Interviewer: The target is the glycerol-3-phosphate responsive antiterminator from Chloroflexota.

Target sequence: MRTQTSKAKLNSSLQYKIIPIVENRLHFARVFETPHIRTLLLRHCNLFELTTFLQRAQQREITTYVNVDQIDGIHPDEAGLTYLADHFHIHGIVSNHARVLALGKQCGLKTIQRIFAVDSTGLEMSLESVNTCDVDLLDISPALVLPHLVMRSPLPFIASGLLYTAQQIEATLLAGAEGVAVSSPDLWS

Starting minibinder sequence: MSRLEEIVENVEDPFMLPSIVIKAAKKAKRDGKADSDEEALEVAYERIGESENLEELDEELDNS

Predicted complex (target, then binder):
Amino acid sequence: MRTQTSKAKLNSSLQYKIIPIVENRLHFARVFETPHIRTLLLRHCNLFELTTFLQRAQQREITTYVNVDQIDGIHPDEAGLTYLADHFHIHGIVSNHARVLALGKQCGLKTIQRIFAVDSTGLEMSLESVNTCDVDLLDISPALVLPHLVMRSPLPFIASGLLYTAQQIEATLLAGAEGVAVSSPDLWS
Amino acid sequence: MSRLEEIVENVEDPFMLPSIVIKAAKKAKRDGKADSDEEALEVAYERIGESENLEELDEELDNS
Repeated sequence: MRTQTSKAKLNSSLQYKIIPIVENRLHFARVFETPHIRTLLLRHCNLFELTTFLQRAQQREITTYVNVDQIDGIHPDEAGLTYLADHFHIHGIVSNHARVLALGKQCGLKTIQRIFAVDSTGLEMSLESVNTCDVDLLDISPALVLPHLVMRSPLPFIASGLLYTAQQIEATLLAGAEGVAVSSPDLWS
Repeated sequence: MSRLEEIVENVEDPFMLPSIVIKAAKKAKRDGKADSDEEALEVAYERIGESENLEELDEELDNS
């Protein structure tokens, strides 16, 4: 019989390295119930949801990142990125497309390039292709596999994907991630 | 909680599931079911979520 003692709680000094992934109204409501959250990542939402979430996050002075590849109703072209930067004052964007990252940088946004990792060879090739003039930080996915891969990152990185326990988060941070993005609200506190 | 989330949360061997993810994604690319690492991971996640027994899947992936 499995008990709760098999799931260690995350060390409290590491809680500030947790970045909530917010995809819906229930996730967003949980952010506001968790007072230590200072940063969040928005994805998989439509323009109306995005607008509501950004306005409320701004009122709370929460640092916001938007995965612009995953927003219905905004094209991540120069006009769309300028709109996000100037109208909503977002702090940065996430994308896996080099052109989008270059445009975001030109708009004054912080830029996070999403990298997918399957094995060490493929990851090394992806990391070698990063244009460090246009990218401030990496988001490497899935985080679950990173402790088992050999990598040298040209930039600081966060990791995301398949993280549902404190042990998985701790292993990812020990692998060198500056932080982790997680979608399970139970892991945000 | 999705089926995949339940599987990932409840695996006791910390090496087994990462190994299965890697093997399944590489197989997806070898079999022509994916043209990118992102797509290969999506195929792998679907296969893992369909599995009733991870040890059986692991053996299948080792033999293919």

Designer: All structures and binding effects here are computed predictions, with no experimental test behind them.

Interviewer: The first step changes binder leucine 4 to phenylalanine and glutamate 5 to tyrosine, in helix 1. What happens?

Designer: Leu4 rests against target Leu162, and Glu5 against target Tyr164. The pair is predicted to destabilize the complex severely, leaving no reliable binding pose. Two aromatic rings may crowd this patch, though their effects can't be separated. The starting design remains the baseline.

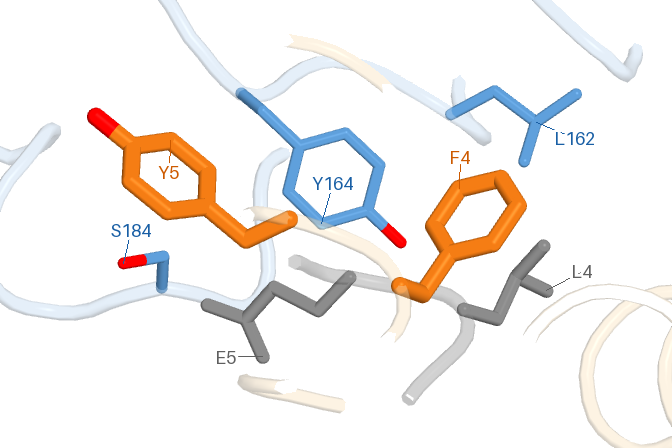
Leucine 4 to phenylalanine and glutamate 5 to tyrosine, with old side chains gray, new ones orange, and target Leu162, Tyr164 and Ser184 blue. Only one of the repeated predictions is pictured each time, with dashes for its possible hydrogen bonds; the text follows the consensus of the predictions, so the two can differ.

Interviewer: What about glutamate 38 to tyrosine, in helix 3?

Designer: Glu38 hydrogen-bonds to the target's Asn96 and touches its Phe116. The swap is predicted to destabilize the complex. The binder's placement becomes uncertain, so I can only infer that a rigid ring fits less well than a flexible polar chain. Glutamate stays.

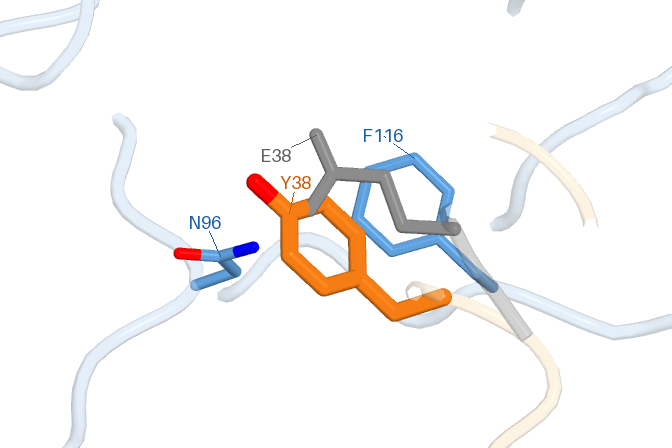
Glutamate 38 to tyrosine, beside target Asn96 and Phe116.

Interviewer: And leucine 41 to isoleucine, on the same helix?

Designer: Leu41 nestles among target Phe116, Val118 and Pro142. Isoleucine is predicted to destabilize the complex greatly, and no dependable pose emerges. The two residues are the same size, but isoleucine branches next to the backbone, which probably spoils the fit. Leucine is kept.

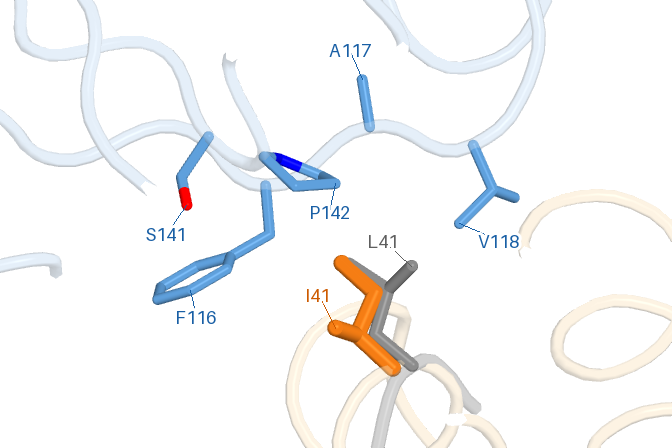
Leucine 41 to isoleucine, among target Phe116, Val118 and Pro142.

Interviewer: How does leucine 4 to valine fare?

Designer: This is the helix 1 contact with target Leu162 again. Valine is predicted to destabilize the complex, with no trustworthy pose to inspect. Its shorter chain may fail to reach Leu162, and it generally suits helices less well. The baseline stands.

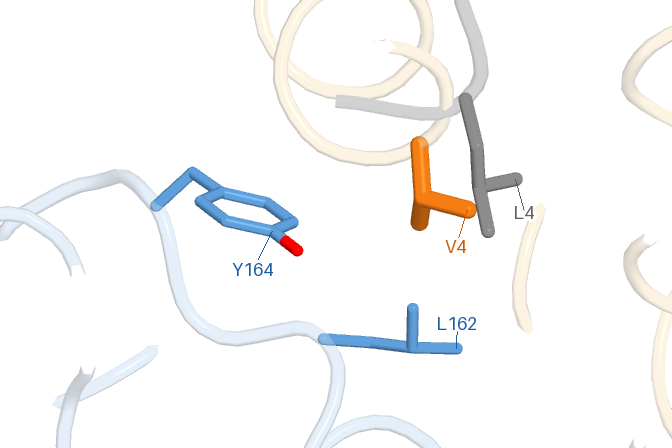
Leucine 4 to valine, overlaid on the earlier design's pose near target Leu162 and Tyr164.

Interviewer: In helix 2, what does isoleucine 22 to methionine do?

Designer: Ile22 touches only Val145 on the target. The swap is predicted to stabilize the complex substantially. Met22 keeps that contact and also reaches target Val118 and Leu149, suggesting that a long, flexible chain fills this hydrophobic patch better. This becomes the baseline.

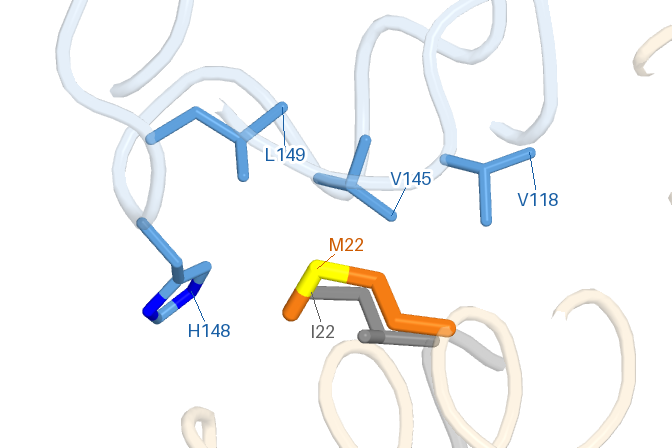
Isoleucine 22 to methionine, with target Val118, Val145 and Leu149.

Interviewer: Next is aspartate 37 to asparagine, in helix 3.

Designer: In this baseline, Asp37 lies against target Val118. Predicted stability is essentially unchanged. Asn37 keeps Val118, touches target Phe116 and hydrogen-bonds to its backbone, while binder Met22 loses Val118. The gains and the loss may cancel, and the swap isn't adopted.

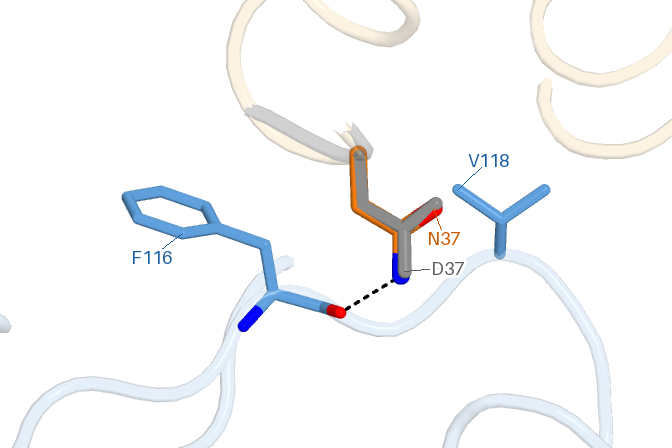
Aspartate 37 to asparagine, near target Phe116 and Val118.

Interviewer: Suppose aspartate 37 to valine comes with tyrosine 45 to phenylalanine?

Designer: Both sit in helix 3, touching target Val118 and Leu162 respectively. Together the swaps are predicted to destabilize the complex sharply, and the binder has no convincing placement. Valine's branching or the missing tyrosine hydroxyl could be responsible. Neither swap carries forward.

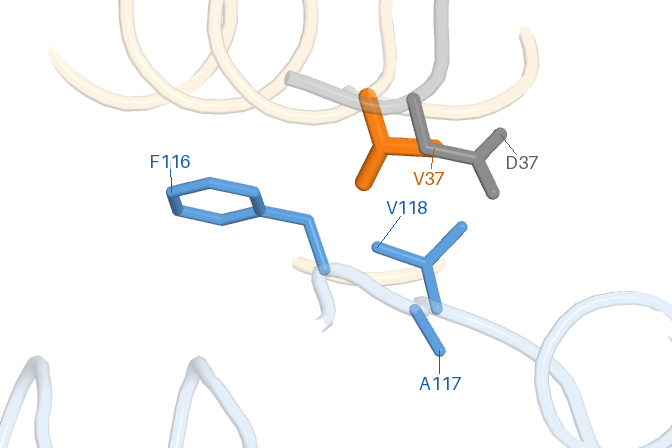
Aspartate 37 to valine, with target Phe116, Ala117 and Val118.

Interviewer: What about aspartate 37 to serine alone?

Designer: Again, the aspartate's partner is target Val118. Serine is predicted to leave the complex about as stable as before. It touches target Phe116 instead, while binder Met22 and Lys26 both lose Val118. A small polar residue seems sufficient here, even without a charge. The baseline keeps aspartate.

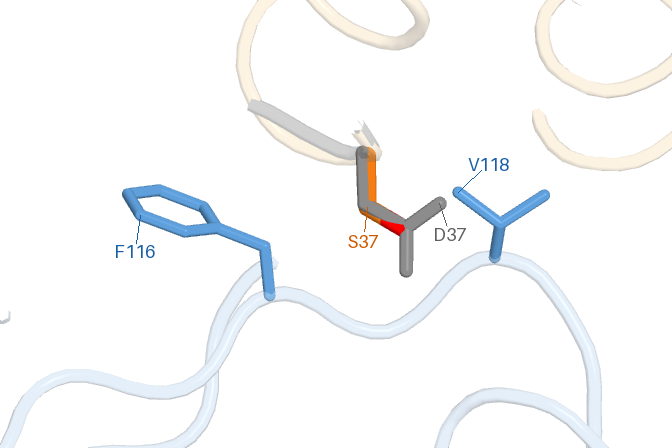
Aspartate 37 to serine, beside target Phe116 and Val118.

Interviewer: The next step combines proline 18 to valine with methionine 22 to histidine, in helix 2.

Designer: Pro18 meets target Leu144, Val145 and His148, while Met22 spans target Val118, Val145 and Leu149. The combination is predicted to destabilize the complex heavily and is dropped. Val18 keeps proline's partners. His22 hydrogen-bonds to the Val118 backbone but loses Leu149. Elsewhere, binder Val21 loses Val145, Ala25 loses Val118, and Lys26 shifts from Val118 to target Asp119. The new hydrogen bond probably can't repay the lost hydrophobic packing, though either swap could be the cause.

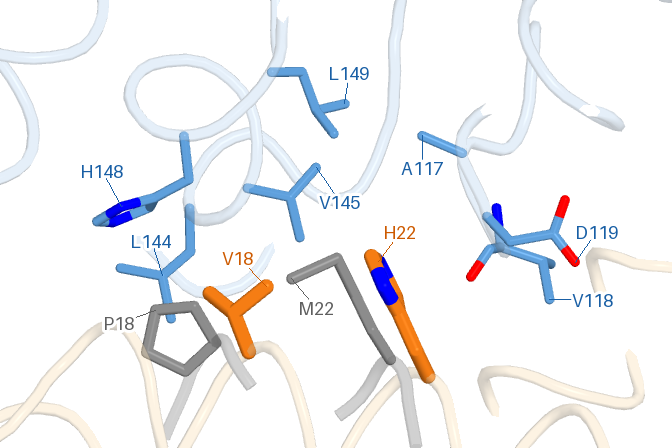
Proline 18 to valine and methionine 22 to histidine, facing target Val118, Leu144, Val145, His148 and Leu149.

Interviewer: And asparagine 10 to glutamate, in helix 1?

Designer: Asn10 has no persistent contact with the target. The swap is predicted to destabilize the complex. Glu10 finds no lasting partner either, so the contacts don't explain this result. Asparagine stays.

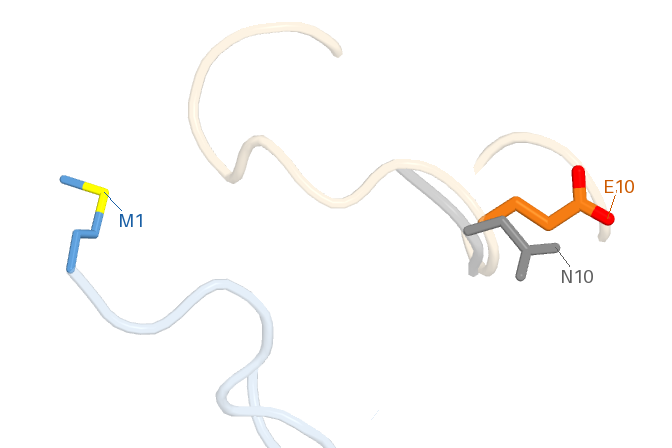
Asparagine 10 to glutamate, shown with target Met1.

Interviewer: How about methionine 22 to leucine?

Designer: From helix 2, Met22 bridges target Val118, Val145 and Leu149. Leucine is predicted to destabilize the complex, although it touches the same residues. Binder Lys26 loses Val118, but that also happens with Ser37 at no apparent cost. Perhaps methionine's unbranched chain simply fits more closely. It remains in the baseline.

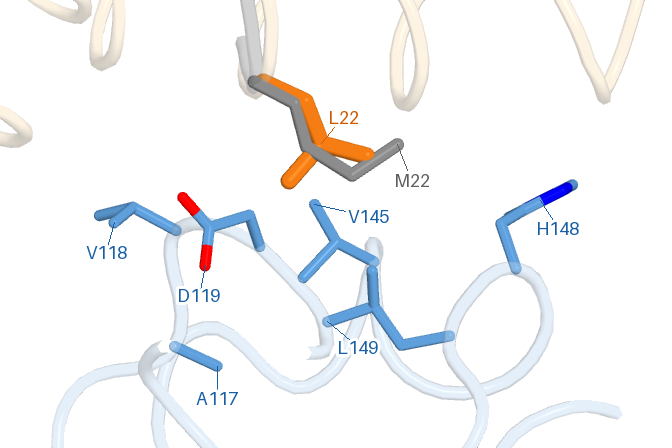
Methionine 22 to leucine, among target Val118, Val145 and Leu149.

Interviewer: What comes of glutamate 9 to tyrosine together with valine 21 to isoleucine?

Designer: Glu9 in helix 1 touches target Tyr164, and Val21 in helix 2 touches target Val145. The pair is predicted to stabilize the complex. Tyr9 lies against target Lys7, Tyr164 and Thr165, with a backbone hydrogen bond to Lys7, while Ile21 stays on Val145. The broad ring may cover more surface, and isoleucine may pack more snugly, but neither can be credited separately. Both join the baseline.

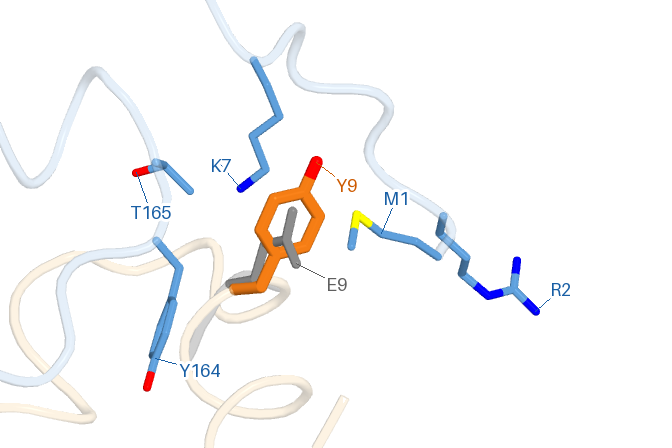
Glutamate 9 to tyrosine, near target Lys7, Tyr164 and Thr165.

Interviewer: Then phenylalanine 15 to lysine, at the start of helix 2?

Designer: Phe15 leans on target His148. Lysine is predicted to stabilize the complex and is carried forward. It touches the same histidine, so the contacts offer no clear reason. Possibly its hydrocarbon stem supplies enough packing while its charged tip suits the surrounding water.

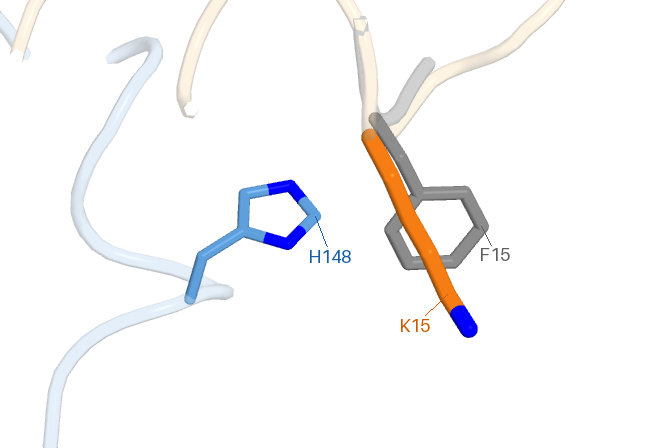
Phenylalanine 15 to lysine, beside target His148.

Interviewer: What does valine 8 to methionine do in helix 1?

Designer: Val8 sits against target Leu162 and Tyr164, and its backbone hydrogen-bonds to target Gln168. The swap is predicted to destabilize the complex greatly. Met8 retains only Tyr164, and neighboring binder Tyr9 loses its hydrogen bond to target Lys7 and its contacts with Tyr164 and Thr165. The longer chain probably pushes this stretch of helix out of position. Valine stays.

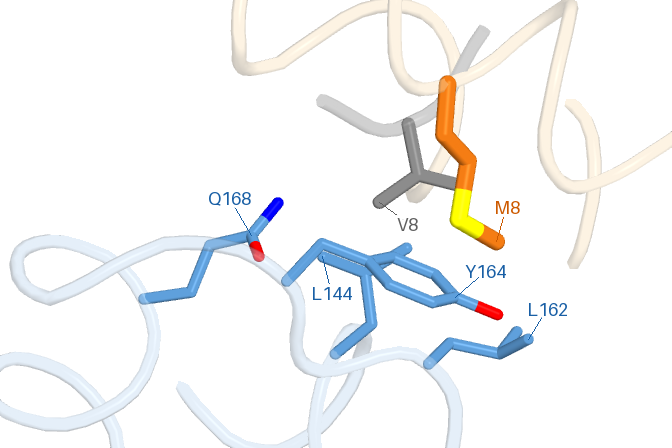
Valine 8 to methionine, with target Leu162, Tyr164 and Gln168.

Interviewer: And lysine 26 to arginine with aspartate 37 to isoleucine?

Designer: In the current baseline, Lys26 in helix 2 forms a salt bridge with target Asp119, and Asp37 in helix 3 touches target Val118. The pair is predicted to destabilize the complex severely, with no credible pose, and isn't kept. Arginine preserves the charge but could alter the bridge's geometry. Isoleucine, like valine earlier, puts a branched hydrophobic group at position 37, which may fit poorly, but neither is tried alone.

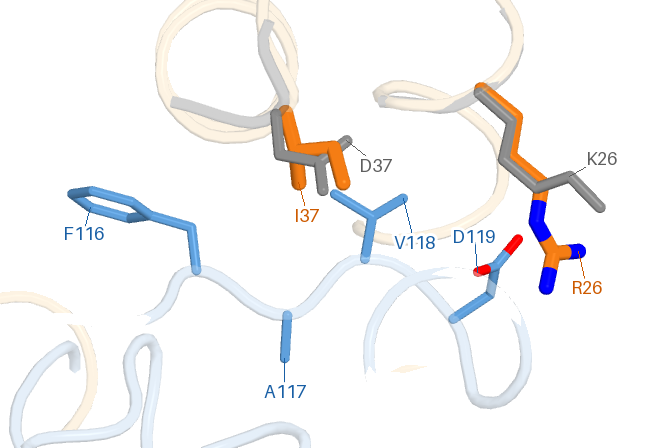
Lysine 26 to arginine and aspartate 37 to isoleucine, overlaid on the earlier design's pose near target Phe116, Val118 and Asp119.

Interviewer: Which design ranks highest overall?

Designer: The one combining glutamate 9 to tyrosine, phenylalanine 15 to lysine, valine 21 to isoleucine and isoleucine 22 to methionine. Its interface is modeled confidently, and its complex is predicted to be far more stable than the starting one.

Its sequence: MSRLEEIVYNVEDPKMLPSIIMKAAKKAKRDGKADSDEEALEVAYERIGESENLEELDEELDNS

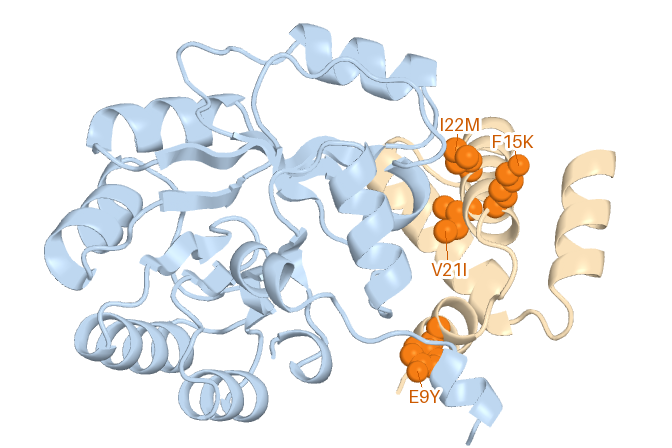
The whole final complex, with the target pale blue, the binder pale orange and side chains that differ from the start as orange spheres.

Interviewer: So what does this target want from a binder?

Designer: The predictions favor a closely fitted hydrophobic center. At binder position 22, flexible methionine spans target Val118, Val145 and Leu149 and outranks both isoleucine and leucine. Binder Leu17, Pro18, Ile21 and Ala25 extend that nonpolar face, while position 41 favors leucine against target Phe116, Val118 and Pro142.

Around target Leu162 and Tyr164, the models prefer leucine at binder position 4 and compact valine at 8, with Tyr9 favored in combination with Ile21. Polar residues suit the edges: binder Lys15 beside target His148, Lys26 paired with target Asp119, Glu38 against target Phe116, and aspartate, asparagine or serine at 37.

The predictions argue against methionine at 8, isoleucine at 41, valine at 4, tyrosine at 38 and glutamate at 10. Aromatics at 4 and 5, valine at 18 with histidine at 22, and branched hydrophobics at 37 are suspect too, though only from paired swaps. On this surface, a side chain's reach and branching appear to matter even when its hydrophobic character stays the same.